# Antibody substitutions at a modelled interface with YabP

The target was sporulation protein YabP from a Clostridiales bacterium: MQEMNVKHTVLIEQRKNITVSGVESVVAFSEVKITLALIGGEKMYVAGSGLKITAFSKSSGAFTAEGSVTGVSYGGKSFAARLFK

The starting antibody Fv, numbered sequentially along each chain, was: VH: DVQLQESGPSLVKPSQTLSLTCSVTGDTKKMGGASWIRKFPGNRLEYMGYVLLKDLIHYNPSLKSRISITRDTSKNQYYLDLNSVTTEDTATYYCANINGKYWGQGTLVTVSA VL: DIVLTQSPATLSVTPGNSVSLSCRASQSVEGLLHWYQQKSHESPRLLIKYASRSVSGIPSRFRGRGRGTRFRLSINSVETEDFGMYFCQQIYTNNGTFGGGTKLEIK

Computed backbone of the complex, before any changes:
Amino acid sequence: MQEMNVKHTVLIEQRKNITVSGVESVVAFSEVKITLALIGGEKMYVAGSGLKITAFSKSSGAFTAEGSVTGVSYGGKSFAARLFK
Amino acid sequence: DVQLQESGPSLVKPSQTLSLTCSVTGDTKKMGGASWIRKFPGNRLEYMGYVLLKDLIHYNPSLKSRISITRDTSKNQYYLDLNSVTTEDTATYYCANINGKYWGQGTLVTVSA
Amino acid sequence: DIVLTQSPATLSVTPGNSVSLSCRASQSVEGLLHWYQQKSHESPRLLIKYASRSVSGIPSRFRGRGRGTRFRLSINSVETEDFGMYFCQQIYTNNGTFGGGTKLEIK
Repeated sequence: MQEMNVKHTVLIEQRKNITVSGVESVVAFSEVKITLALIGGEKMYVAGSGLKITAFSKSSGAFTAEGSVTGVSYGGKSFAARLFK
Repeated sequence: DVQLQESGPSLVKPSQTLSLTCSVTGDTKKMGGASWIRKFPGNRLEYMGYVLLKDLIHYNPSLKSRISITRDTSKNQYYLDLNSVTTEDTATYYCANINGKYWGQGTLVTVSA
Repeated sequence: DIVLTQSPATLSVTPGNSVSLSCRASQSVEGLLHWYQQKSHESPRLLIKYASRSVSGIPSRFRGRGRGTRFRLSINSVETEDFGMYFCQQIYTNNGTFGGGTKLEIK
């Protein structure tokens, strides 16, 4: 039986470092946008500049990146549709 | 700033594995990871895949059963293996850093009997 | 997957004239598109990142614009060193698809 108590957290320090838990995979990466798939299927988007992934562990679901972080958003649908609402 | 150099065989027989090495010198921190790209005769580019830090790897679905991309951080090297090649895998192979700013010079690999 | 269609396939121009190259995506890639130049016997050279952002060391005559599905690369006052292949690449997905290229040649 799969437990549904996996914690998802986001910590942004100084707008320069982001730490995310509950990450299943990195779906897409660029220096201005990172797309994460969370455990449970929801997508999360990190917006910024100069983004660099510094760590990812598939087994623990831990993810870290550094750079200039300008935003975080969530969605399971088209990214463009969510940005314009 | 950072220099990339592809190396490996220039001639591979059909059904064999094509194995290439990308060696990185200079400011290796600017790599962020590495991509492999190939250029076919006729000037068509194909993105083959990438490896980022700590086993973040993506393969082009068209190649996914045949391709392996790995890295050795201690040697500042990245590797491409392409299994079961055919003459249609004849191309110039490039490695590049993940943001596309730095590219190797490319190495032509011919697949023929 | 996302298809990038570049047009025209070949563009003939007299040096000193200006040109505009087209890249069309089969679905929105937002602003996540790069432009490259590749001259004979050289590696690709990044010209424009993220549709319109300049790249260090690239002459200002190269300008990019567009968002969503339609993108253009402009070259003002083409110089003889500009002849060669031009490619767009989407980085919206991990597949990093390239367009088929436009050959810029002397008229």

All structures and binding changes described here were predicted by computation, and none was measured.

## Light-chain Tyr50Gln

The light-chain Tyr50Gln mutant ranked lower than its parent, the starting design. In CDR-L2, tyrosine had packed against target Ser30 and Val32 and hydrogen-bonded to the backbone of Glu31. Glutamine kept only the Val32 contact, suggesting that a flexible amide covered this target loop less well than a ring. New contacts elsewhere, with target Val26, Val27 and Phe29, did not compensate.

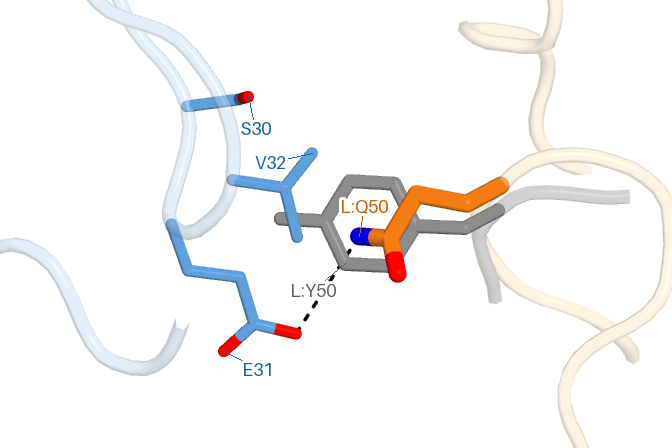
Light-chain Tyr50Gln beside target Ser30, Glu31 and Val32, with the old side chain in gray, the new one in orange and target residues in blue. The close-ups each come from a single predicted structure, whose polar contacts are dashed; the text follows the consensus of the predictions, so the two can differ.

## Heavy-chain Leu53Thr

Heavy-chain Leu53Thr left the ranking about unchanged, and the parent was kept. This CDR-H2 leucine had only grazed target Ile53 and Thr54, so little was probably lost when threonine made no stable contact. Elsewhere, heavy-chain Tyr50 gained packing on target Phe29, while heavy-chain Asn99 lost its hydrogen bond to target Glu31.

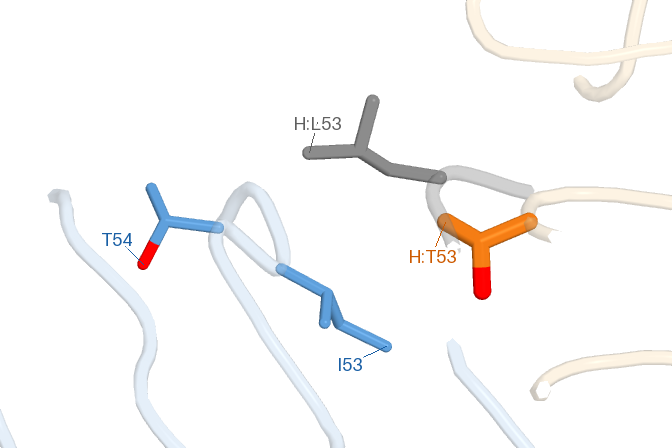
Heavy-chain Leu53Thr with target Ile53 and Thr54.

## Heavy-chain Asn99Arg

The heavy-chain Asn99Arg mutant scored level with the parent and was not retained. The CDR-H3 asparagine had packed against target Glu31 and hydrogen-bonded to it. Arginine kept the packing and formed a salt bridge instead. The cost of desolvating and ordering a long, charged side chain may have cancelled the added attraction.

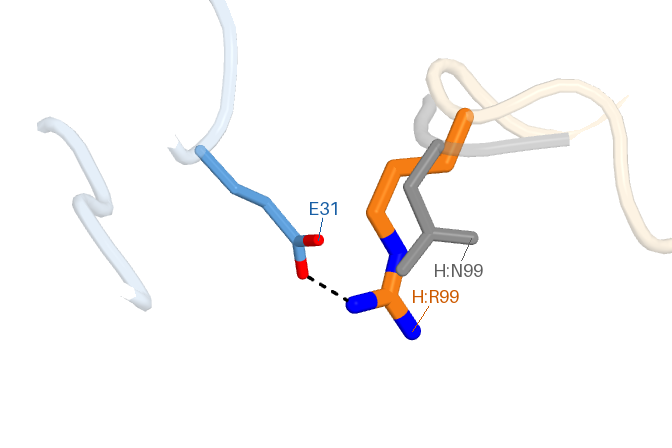
Heavy-chain Asn99Arg with target Glu31.

## Heavy-chain Leu53Asn

Heavy-chain Leu53Asn ranked alongside the parent, which stayed in place. Asparagine exchanged the marginal contacts with target Ile53 and Thr54 for an equally faint one with Phe56, and nearby heavy-chain Asp55 gained packing on target Phe56 and Ser57. As with threonine, the position appeared to tolerate a polar residue.

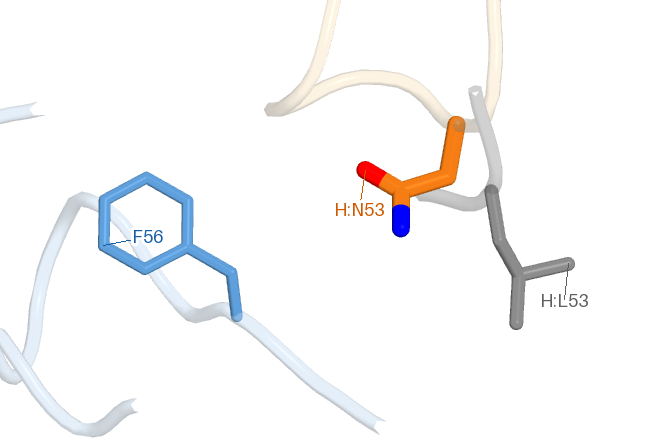
Heavy-chain Leu53Asn near target Phe56, with the old binder superimposed on the new pose.

## Light-chain Glu30Trp and Ile91His

Together, light-chain Glu30Trp and Ile91His ranked far below the parent. Glu30 in CDR-L1 had formed a salt bridge with target Lys33, while Ile91 in CDR-L3 had brushed target Ser30. The mutant could not be placed reliably, so its contacts were unknown. Replacing the charge partner of Lys33 with a bulky, neutral ring was a plausible cause, but the two substitutions were not separated.

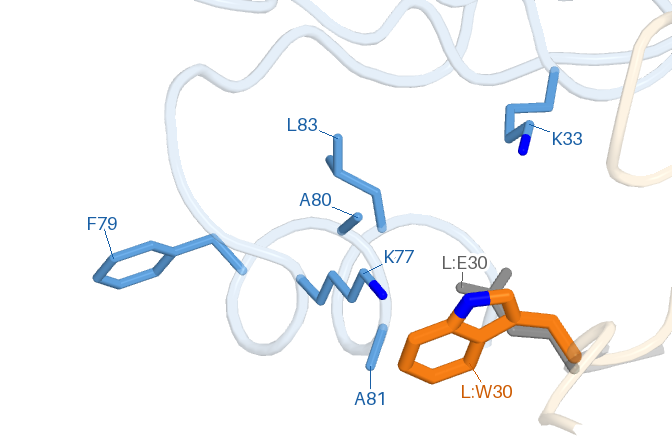
Light-chain Glu30Trp with target Lys33, Lys77, Phe79, Ala80, Ala81 and Leu83.

## Light-chain Tyr50His

Light-chain Tyr50His was predicted to bind about as well as the parent and was not adopted. Like glutamine, histidine packed only on target Val32, losing the Ser30 contact and the bond to the Glu31 backbone. Its own contacts therefore did not explain why it fared better than glutamine. The flat ring may have helped, as may new packing by heavy-chain Tyr50, Leu52 and Asp55 on target Phe29, Ile53 and Phe56, respectively.

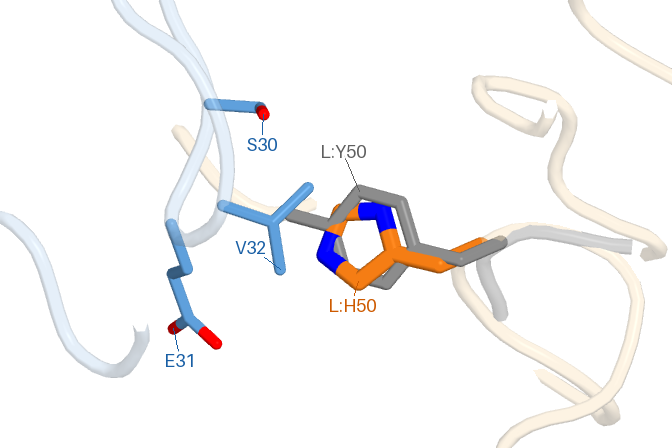
Light-chain Tyr50His with target Ser30, Glu31 and Val32.

## Heavy-chain Leu56Phe

The heavy-chain Leu56Phe mutant scored below the parent. Both side chains packed from CDR-H2 against target Val26, Ile53 and Phe56, so the contacts did not account for the drop. This hydrophobic patch on the target's strands may have accommodated a branched aliphatic group more easily than a larger, rigid ring.

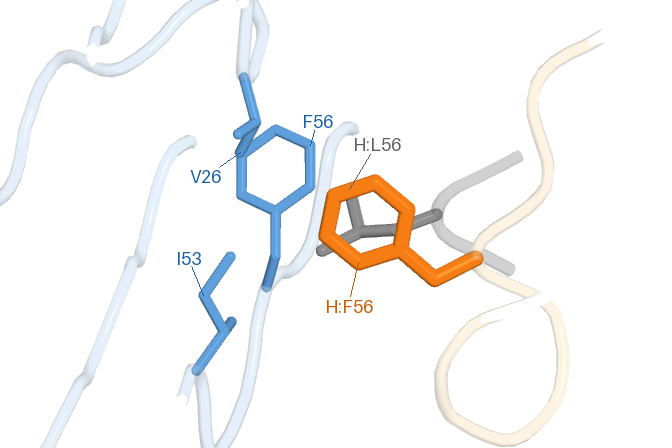
Heavy-chain Leu56Phe with target Val26, Ile53 and Phe56.

## Light-chain Leu32Asn and Tyr92Ile

Combining light-chain Leu32Asn with Tyr92Ile gave a mutant that ranked far worse than the parent. Leu32 in CDR-L1 had packed against target Lys33, and Tyr92 in CDR-L3 had lightly touched target Ala28 and Lys33. No dependable pose emerged. The pair may have removed nonpolar cover from the lysine's hydrocarbon stem, although neither substitution could be blamed individually.

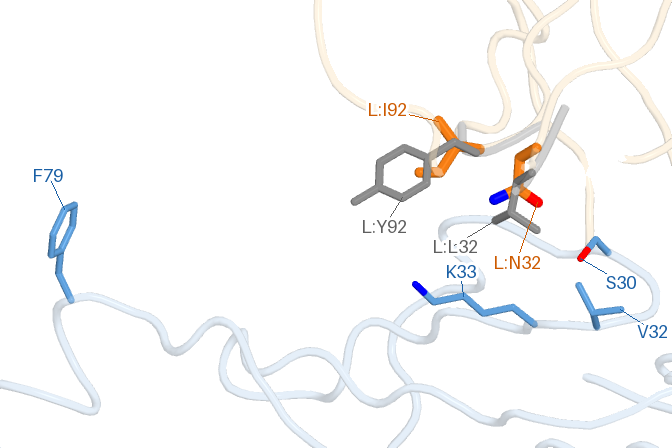
Light-chain Leu32Asn and Tyr92Ile with target Ser30, Val32, Lys33 and Phe79.

## Heavy-chain Lys101Tyr and light-chain Asn94Ala

The mutant carrying heavy-chain Lys101Tyr and light-chain Asn94Ala ranked higher and became the parent. Neither lysine nor tyrosine at this CDR-H3 position made a persistent target contact. In CDR-L3, alanine gave up the asparagine's hydrogen bond to the backbone of target Val27 and only skimmed Val27 and Ala28. These contacts did not explain the gain, which could not be assigned to either substitution, but the hydrogen bond was evidently dispensable in this combination.

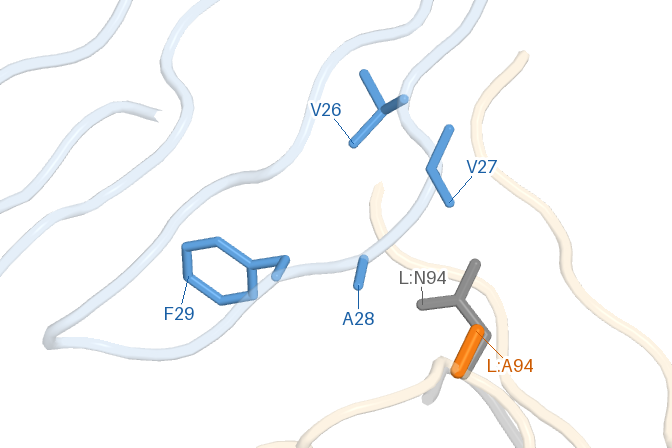
Light-chain Asn94Ala with target Val26, Val27, Ala28 and Phe29.

## Heavy-chain Leu52Val and light-chain Tyr50Lys

Heavy-chain Leu52Val with light-chain Tyr50Lys was predicted to bind far worse than the new parent. Leu52 in CDR-H2 had packed on target Phe29 and Ile53. Light-chain Tyr50 had packed on target Val32 and hydrogen-bonded to both the backbone and side chain of Glu31. The mutant's placement was uncertain. Shortening one side chain and removing the other's ring may have weakened two parts of the interface at once.

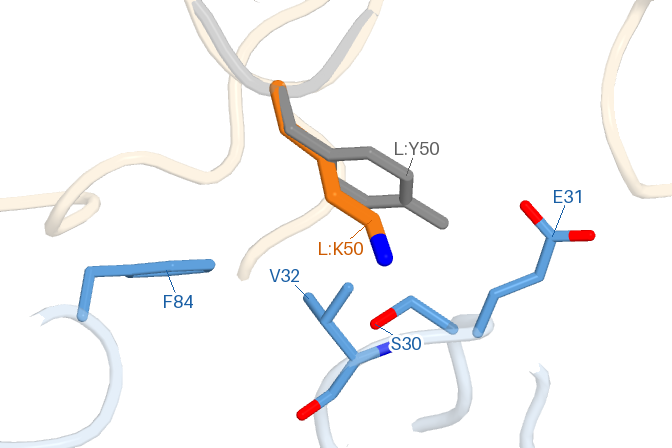
Light-chain Tyr50Lys with target Ser30, Glu31, Val32 and Phe84, with the mutant superimposed on the earlier design's pose.

## Heavy-chain Ile98Val

Heavy-chain Ile98Val scored above the parent and was carried forward. Isoleucine in CDR-H3 had packed on target Phe29, whereas valine, one carbon smaller, made only slight contact. Meanwhile, heavy-chain Tyr101 began to pack against target Glu31 and hydrogen-bond to it. The smaller residue may have let the loop settle so that this tyrosine, introduced earlier, could reach the target.

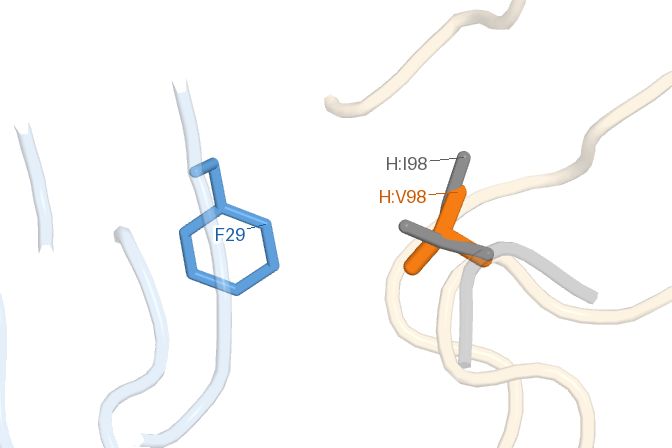
Heavy-chain Ile98Val with target Phe29.

## Light-chain Glu30Gln

With light-chain Glu30Gln, the design ranked worse than the parent. The salt bridge to target Lys33 became a neutral hydrogen bond. Because glutamine is nearly the same size and shape as glutamate, this comparison suggested that the negative charge itself mattered.

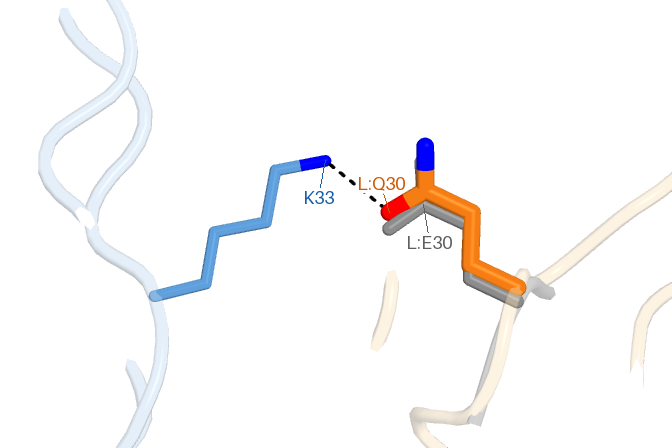
Light-chain Glu30Gln with target Lys33.

## Heavy-chain Thr28Ser

Heavy-chain Thr28Ser made no appreciable difference to the ranking and was not kept. Neither residue at this CDR-H1 position contacted the target consistently, so the lost methyl group probably had no role at the interface.

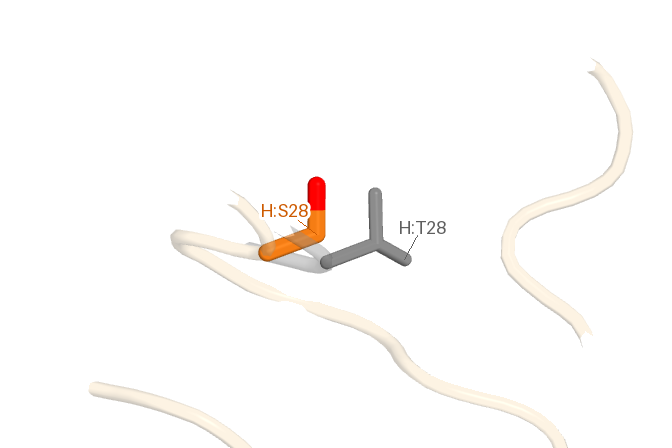
Heavy-chain Thr28Ser, with no target residue close enough to be drawn.

## Heavy-chain Leu56Tyr and light-chain Tyr50Gln

Pairing heavy-chain Leu56Tyr with light-chain Tyr50Gln produced a mutant that scored far below the parent. The leucine had packed on target Val26, Ile53 and Phe56, while the light-chain tyrosine had covered target Ser30 through Val32 and hydrogen-bonded to Glu31. No trustworthy arrangement was obtained. The result was consistent with the earlier penalties for a ring at heavy-chain position 56 and glutamine at light-chain position 50, though their shares here were unresolved.

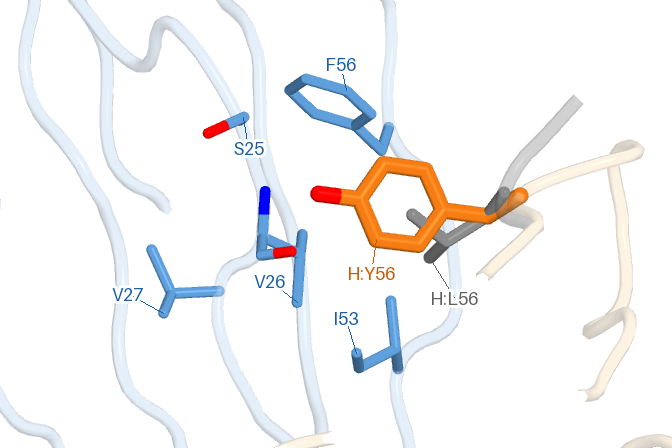
Heavy-chain Leu56Tyr with target Ser25, Val26, Val27, Ile53 and Phe56, with the mutant superimposed on the earlier design's pose.

## Light-chain Arg53Glu

The light-chain Arg53Glu mutant ranked about equal to the parent and was set aside. Arginine in CDR-L2 had lain at the fringe of target Val32, and glutamate made no lasting contact. Tolerance of a full charge reversal suggested that this position contributed little.

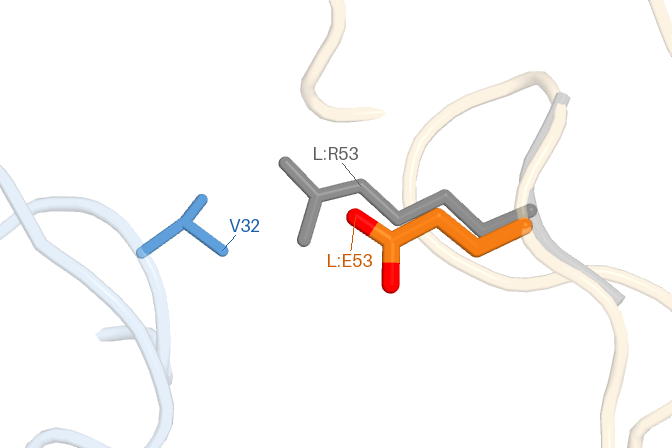
Light-chain Arg53Glu with target Val32.

## Heavy-chain Asn99His and Gly100Gln

Heavy-chain Asn99His and Gly100Gln together ranked better, and this mutant replaced the parent. Asparagine had packed only on target Glu31, whereas histidine spanned Phe29, Ser30 and Glu31. Position 100 made no steady contact before or after. Heavy-chain Leu52 gained packing on target Ile53, while light-chain Tyr50 lost its packing and side-chain hydrogen bond with target Glu31. The ring's broader coverage was a plausible source of the gain, but an effect of glutamine on the shape of CDR-H3 could not be excluded.

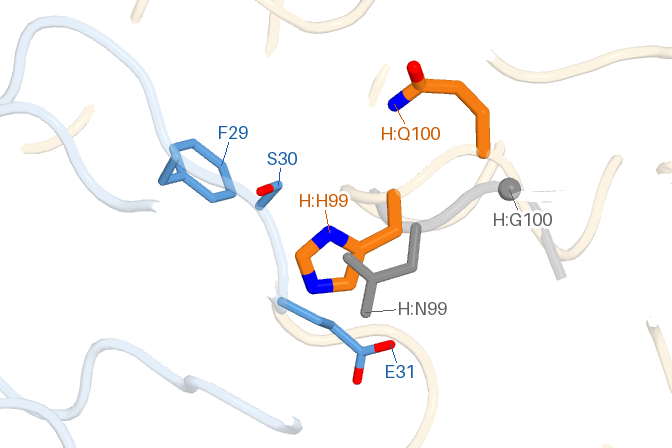
Heavy-chain Asn99His and Gly100Gln with target Phe29, Ser30 and Glu31.

## Heavy-chain Leu53Phe and light-chain Arg53Asn

Heavy-chain Leu53Phe with light-chain Arg53Asn scored much like the parent, which was retained. Phenylalanine extended the leucine's packing on target Ala55 to the whole stretch from Ile53 to Phe56, while asparagine lost the arginine's faint contact with target Val32. Heavy-chain Asp55 gained packing on target Ser57. However, heavy-chain Leu52 lost target Ile53, heavy-chain Leu56 lost target Phe56, and light-chain Leu32 lost target Lys33. The gains and losses appeared to cancel.

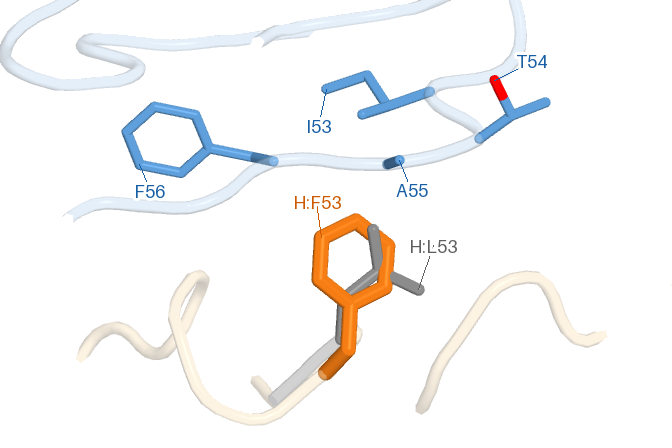
Heavy-chain Leu53Phe with target Ile53, Thr54, Ala55 and Phe56.

## Final design and interface preferences

The best design carried heavy-chain Ile98Val, Asn99His, Gly100Gln and Lys101Tyr, together with light-chain Asn94Ala. It ranked far higher than the starting design, and its interface was predicted with confidence.

Its sequence was: VH: DVQLQESGPSLVKPSQTLSLTCSVTGDTKKMGGASWIRKFPGNRLEYMGYVLLKDLIHYNPSLKSRISITRDTSKNQYYLDLNSVTTEDTATYYCANVHQYYWGQGTLVTVSA VL: DIVLTQSPATLSVTPGNSVSLSCRASQSVEGLLHWYQQKSHESPRLLIKYASRSVSGIPSRFRGRGRGTRFRLSINSVETEDFGMYFCQQIYTANGTFGGGTKLEIK

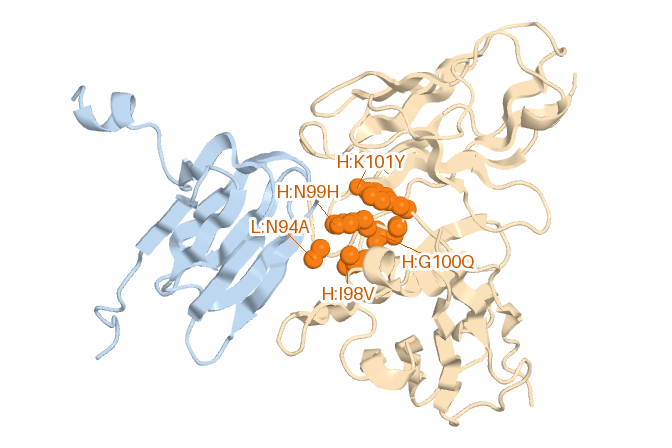
The final complex, with the target in pale blue, the binder in pale orange and side chains that differ from the start as orange spheres.

The predictions favored nonpolar packing across the target's strands. Heavy-chain Tyr50, Leu52 and Val98 surrounded target Phe29, and heavy-chain Leu56 covered target Val26, Ile53 and Phe56. Leucine was preferred over phenylalanine at position 56, and the smaller valine over isoleucine at position 98. At the edge, heavy-chain Asp55 packed on target Phe56 and Lys58 and hydrogen-bonded to the Lys58 backbone.

Along the target's Ser30–Val32 loop, the favored design presented rings with polar groups: heavy-chain His99 and Tyr101 and light-chain Tyr50. A salt bridge to target Glu31 brought no advantage. Target Lys33, by contrast, was best served by a negative charge at light-chain position 30, with light-chain Leu32 packed alongside. Position 53 of either chain and heavy-chain position 28 tolerated the substitutions tried.

The predictions argued against neutralizing light-chain Glu30, placing an aromatic ring at heavy-chain position 56, or exchanging the ring at light-chain position 50 for a flexible polar side chain.